# A nanobody against a bacterial anti-sigma factor antagonist

A leucine on one helix of a bacterial anti-sigma factor antagonist stood out in this binding site, with nonpolar side chains of the starting nanobody gathered around it. Structures and binding changes alike came from computation, with nothing measured at the bench.

Target: MNFEQEKKGDVIFITLPGETFEAAMVETFNRTIAPVIEENAFVVFDLSNIRFLDSMGCGTLVACQKKINEKGGKMGLCCAQKQVKAVFQLIGFSQLFDVFDTRKEALTGYS

Starting nanobody: QVQLVESGGGLVQAGGSLRLSCAASGLTSSILVMGWFRQAPGKEREFVAAISLFGITEYADSVKGRFTISRDNSKNTQYLQMNSLKPEDTAVYYCAAIGASRDPDLLAFSYWGQGTQVTVSS

A model of the two together, with the target as the first chain:
Amino acid sequence: MNFEQEKKGDVIFITLPGETFEAAMVETFNRTIAPVIEENAFVVFDLSNIRFLDSMGCGTLVACQKKINEKGGKMGLCCAQKQVKAVFQLIGFSQLFDVFDTRKEALTGYS
Amino acid sequence: QVQLVESGGGLVQAGGSLRLSCAASGLTSSILVMGWFRQAPGKEREFVAAISLFGITEYADSVKGRFTISRDNSKNTQYLQMNSLKPEDTAVYYCAAIGASRDPDLLAFSYWGQGTQVTVSS
């Protein structure tokens, strides 16, 4: 699994690959992201490719935020499609994360 | 598929307490929200309480302050603690769940248990 990364200023944007983020991806995600969160304080996951998100995927994002917060950093989500935004509304993700519509909003929010 | 099994119903005097349990099995990684509905004889099924995967709760106004919903994600089980029960709380209580779906219009309570009777006598 290959995660596209782009650093702009102090923020690293990481594009989640594929169309799904679910139980099968949890271990690979955690292994791949570990060095990135060690080296970067402001991390934004770009969800533009994602069309399906299950409870394990949601839980994995929460666990990642906790790790980043413990190191004094911040984690945001951006560019979610309407299917994923519906999940966010249903489970109250905006109460848990900084959720941005675009990468530009995320840069502004973390500047 | 998800199966939901309720337990803990029964007969209780007004002012008393009951705790309902609902265990989920099957494809439980798809479950985003668990909740309770109730239906009294001759009435429409009504929402009681819900809890999201991350513990965010919602209650019907008629039960706020008396009922508490909780969940144990390691056991895929939710609980409804019902205190200060009134005769008006008499109903069949149904466990329900919302599963993940690719279609946002299908993000609704679509999994249902068989129900457990709660009877509150005066």

Numbering runs sequentially along each chain, without an antibody scheme. That leucine, target L90, met binder L32, V33 and I98. Nearby, binder F54 in CDR2 lay against a largely hydrophobic helical patch, while CDR3 reached the target loop bearing F52. All mutations were in the binder, and each design was built on the working design, the best so far.

## The binder loops around target F52 and L90

Following S52->W and R102->Y, the nanobody was predicted to bind less tightly. Binder S52 in CDR2 had touched target I91, and R102 in CDR3 had rested on target F52. The variant could not be placed reliably, so crowding by tryptophan was only a possibility.

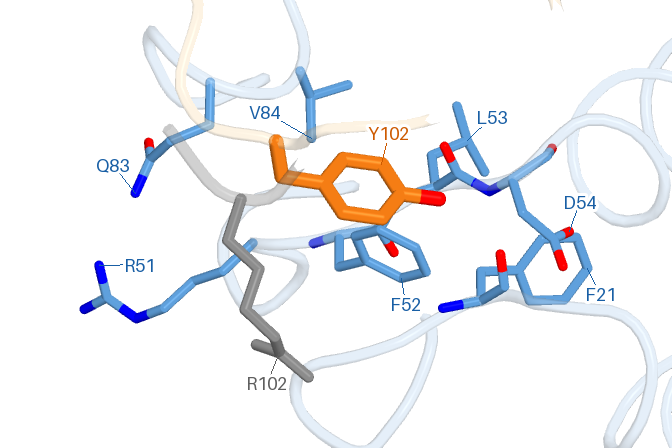
R102->Y overlaid on the earlier pose near target R51 and F52, with the old side chain gray, the new one orange and target residues blue. Each close-up shows one of several predicted models, with close polar atoms joined by dashes; a bond that most other predictions lack is treated as absent in the text.

In the F54->G and R102->T variant, modelled recognition was poorer. Binder F54 had packed against target C58, G59, V62, I91, F93 and L96. No dependable pose emerged, but glycine would leave that patch uncovered, and threonine has less reach toward target F52.

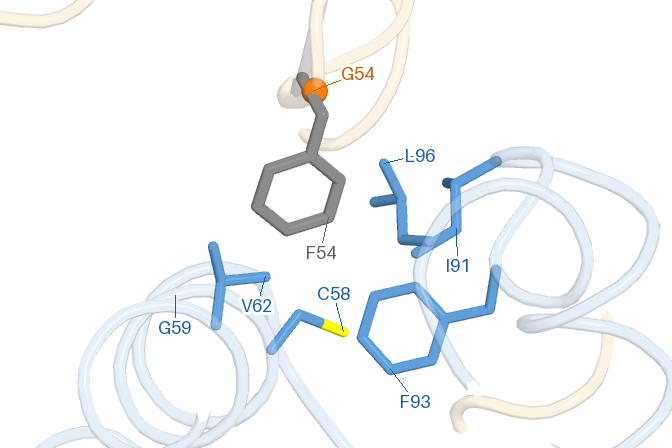
F54->G overlaid on the earlier pose, with target C58, V62, I91 and F93.

Versus the working design, L32->P with R102->P was predicted to bind worse. Binder L32 in CDR1 had lain against target S55, V87 and L90. The new arrangement was uncertain; proline restricts the backbone and could have distorted either loop.

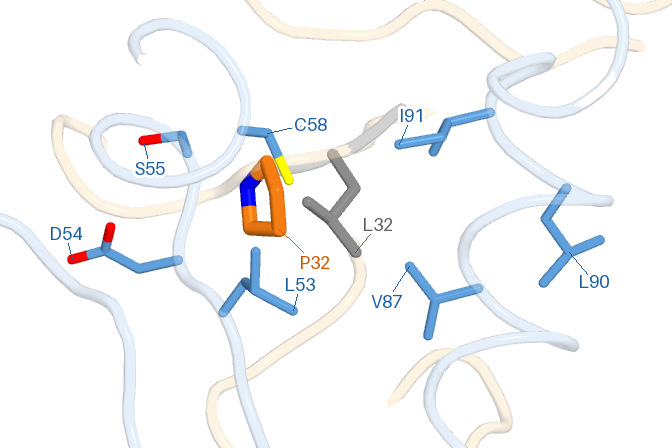
L32->P near target S55, V87 and L90.

Predicted affinity for the V33->I and R102->Y variant stayed about the same. The longer isoleucine kept target L90 and added I91, while tyrosine kept target F52 and added R51. Tyrosine was thus tolerated here, casting suspicion on S52->W in the first design, but the starting sequence remained the working design.

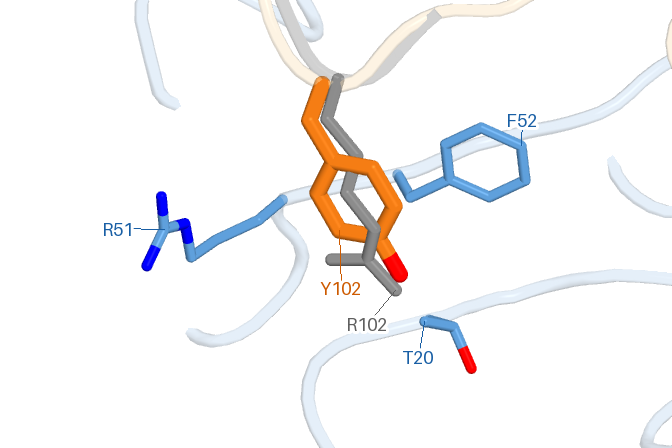
R102->Y beside target T20, R51 and F52.

With S29->N and L32->N, computed binding deteriorated, and the model found no convincing placement. Binder S29 had hydrogen-bonded to target S55 through backbone atoms, which asparagine could in principle preserve. A polar amide at 32, however, seemed a poor partner for target V87 and L90.

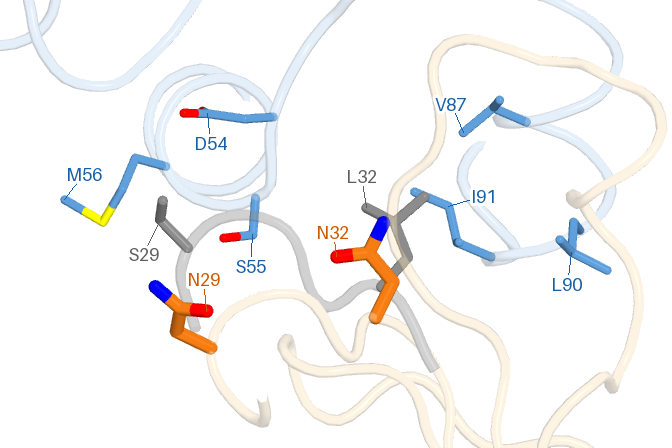
L32->N and S29->N near target S55, V87 and L90.

## CDR2 and the surface around target I91

The S52->R and L106->E mutations enhanced predicted affinity, and both entered the working design. Arginine kept the contact with target I91 and donated a hydrogen bond to the backbone of target L90, while binder L53 gained target C58 and I91. Position 106 in CDR3 made no lasting contact before or after. The new bond was a plausible contributor, but neither mutation was tested alone.

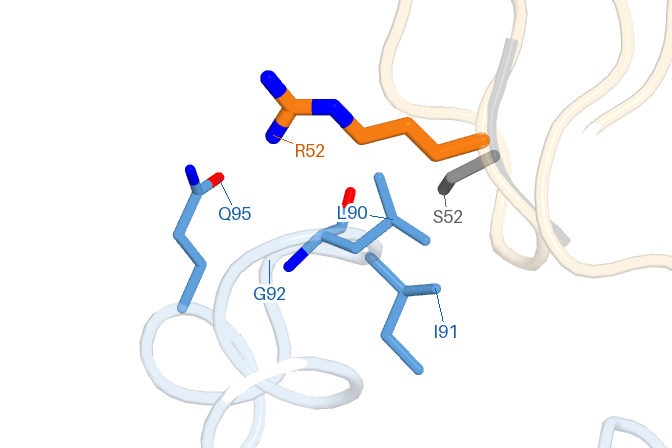
S52->R beside target L90 and I91.

Following F54->Q and S101->R, the nanobody was expected to bind far less tightly. Glutamine put a polar group where the ring had covered the hydrophobic patch, and arginine added bulk where binder S101 had made a backbone hydrogen bond with target Q83. Without a trustworthy pose, either could have been responsible.

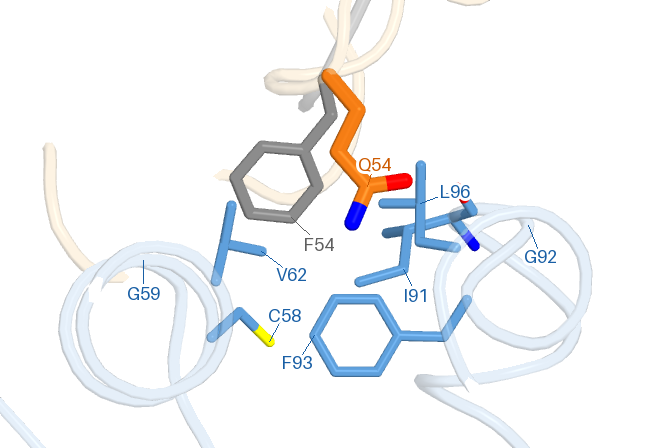
F54->Q overlaid on the earlier pose, with target V62, I91, F93 and L96.

In the I56->G and R102->K variant, predicted recognition was poorer. Binder I56 had grazed target I91, G92 and Q95; glycine lost those contacts, while lysine still lay on target F52. Elsewhere, binder L32, L53 and A100 lost target S55, C58 and D54, respectively. Glycine's flexibility may have loosened the fit.

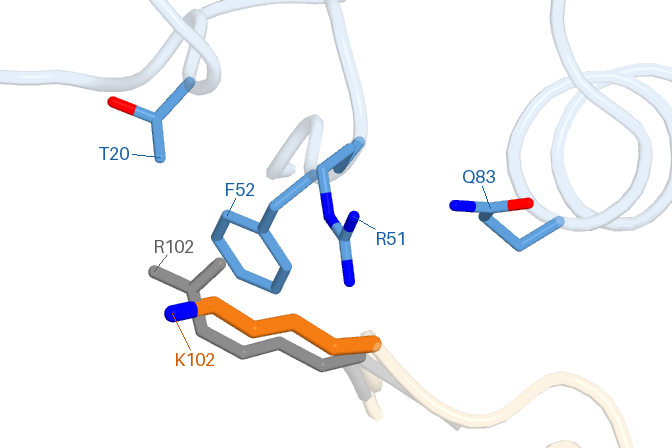
R102->K near target R51 and F52.

Versus the working design, I56->Q with D103->N was predicted to bind better, and both were kept. Glutamine only brushed target Q95, and position 103 in CDR3 had no stable contact in either form. An amide may suit this polar edge, but the contacts did not explain the gain.

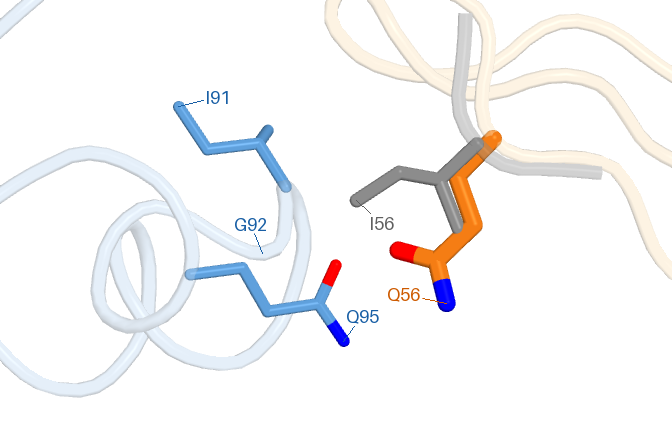
I56->Q near target I91, G92 and Q95.

## The hydrophobic centre and its rim

Predicted affinity for the L32->V and F54->L variant fell steeply, and its position on the target was unresolved. Binder L32 had been touching target S55, V87, L90 and I91, and F54 had covered the patch around target V62 and F93. Both replacements were nonpolar but smaller, suggesting that size and shape mattered as well as hydrophobicity.

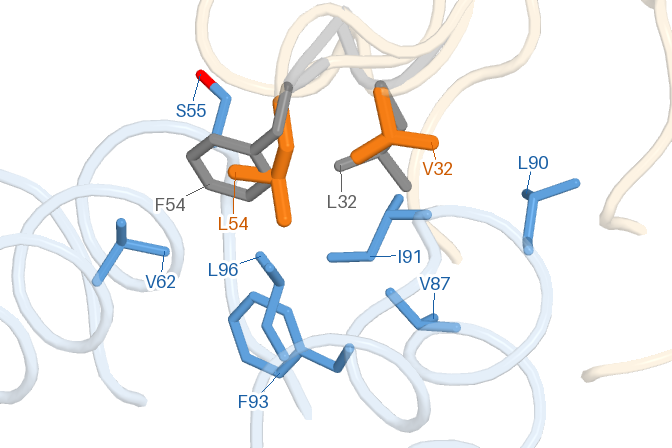
F54->L and L32->V near target V62, V87, L90 and F93.

With F54->Y and A100->V, computed binding deteriorated sharply, leaving no reliable pose. Tyrosine may have pushed a hydroxyl into the nonpolar patch. Equally, branched valine may not have fitted where binder A100 had sat against target F52 and D54.

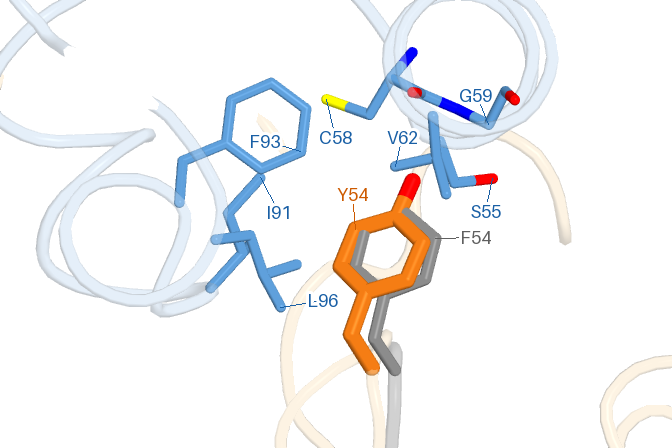
F54->Y near target C58, V62, F93 and L96.

The L53->F and L107->V mutations greatly reduced predicted affinity. Binder L53 had touched target S55, and L107 in CDR3 had covered target A86, V87 and L90. The complex was too uncertain to show whether the larger ring crowded the site or the shorter valine left a gap.

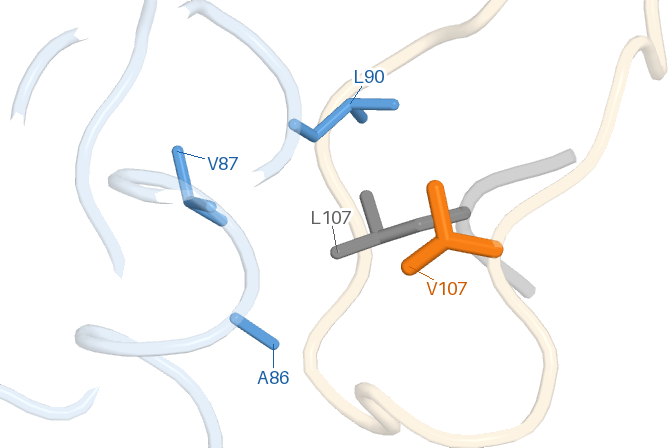
L107->V near target A86, V87 and L90.

Following R52->A and E106->L, the nanobody was predicted to bind about as tightly as the working design, which kept R52 and E106. Alanine retained target I91 but lost the hydrogen bond to L90, and position 106 still had no steady partner. Binder S29 gained target M56, and F54 regained I91. The arginine's bond therefore seemed dispensable, perhaps offset by this packing.

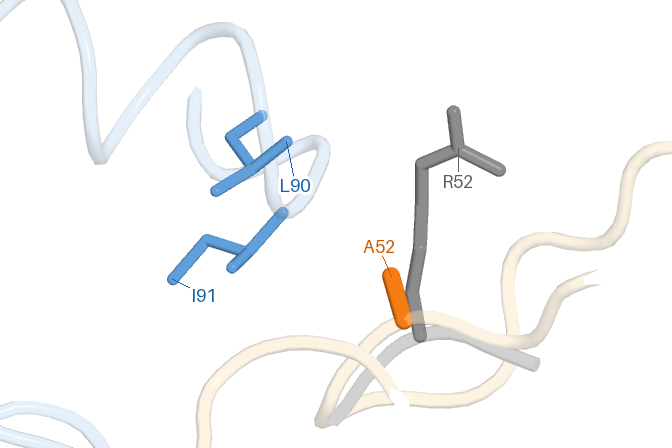
R52->A beside target L90 and I91.

In the L32->W and P104->M variant, modelled recognition was much poorer. Tryptophan kept the leucine's partners and added target L53, D54 and C58, while methionine touched target Q83 as proline had. Binder R102 gained a salt bridge to target E22, but A100 lost target D54. More contacts did not mean a better fit: the large ring may have strained the interface, or CDR3 may have missed proline's rigidity.

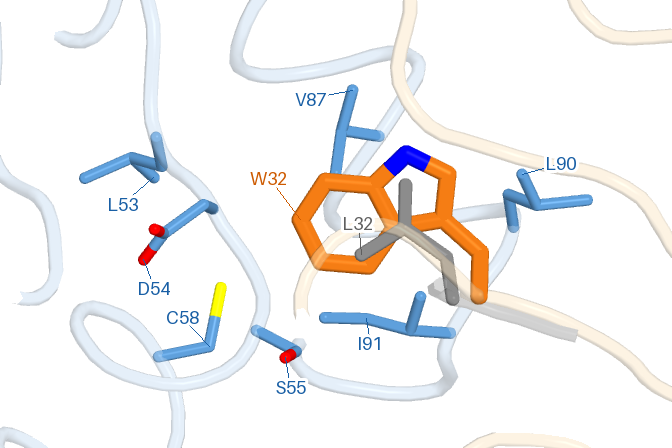
L32->W among target L53, S55, C58, V87 and L90.

## CDR3 and the edge of the site

Versus the working design, A108->V alone was predicted to bind better, and it was carried forward. Neither residue touched the target consistently, but binder P104 gained target A86. Valine probably acted indirectly, perhaps by supporting the shape of CDR3.

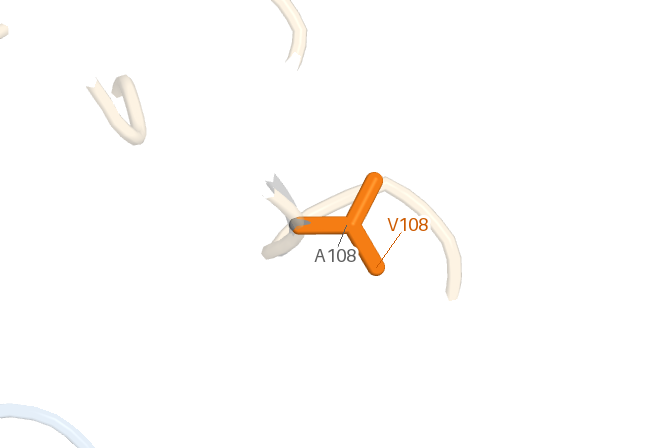
A108->V, with no target residue close enough to be drawn.

Predicted affinity for the I98->Y and R102->W variant dropped sharply, with no well-defined pose. Binder I98 had packed against target L90, and R102 had by now added a salt bridge with target E19 to its contact with F52. Tryptophan cannot form that ion pair, and tyrosine may have been too bulky beside L90.

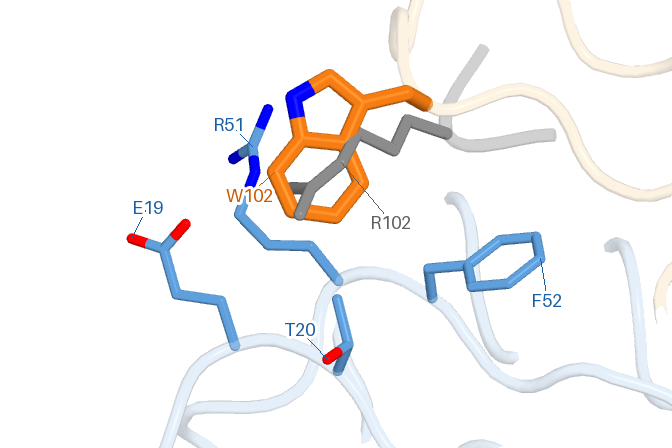
R102->W near target E19, R51 and F52.

## The whole interface

The best design carried S52->R, I56->Q, D103->N, L106->E and A108->V. It was predicted to bind far better than the start, with moderate confidence in the modelled interface, where binder Q56 now hydrogen-bonded to target Q95.

Final nanobody: QVQLVESGGGLVQAGGSLRLSCAASGLTSSILVMGWFRQAPGKEREFVAAIRLFGQTEYADSVKGRFTISRDNSKNTQYLQMNSLKPEDTAVYYCAAIGASRNPDELVFSYWGQGTQVTVSS

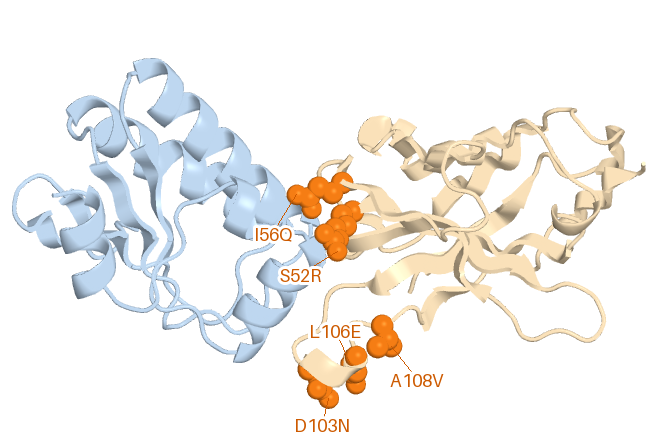
The final complex, with the target pale blue, the binder pale orange and side chains that differ from the start as orange spheres.

The predictions favored a closely fitted hydrophobic centre: binder F54 on target C58, G59, V62, F93 and L96, with binder L32, V33, I98 and L107 around target L90. Every design that replaced F54 or L32 fared worse, although each carried a second mutation. The best design also kept binder L53 and the S29 backbone bonds at target S55, a small A100 against target F52, and P104 near target Q83 and A86.

The rim was more forgiving. Binder position 52 accepted arginine or alanine, glutamine at 56 could pair with target Q95, and arginine or tyrosine at 102 could cover target F52, with arginine also reaching E19. Valine was favored at 108 despite lacking direct contact. The predictions argued against shrinking the central side chains, making them polar, or forcing larger rings among them.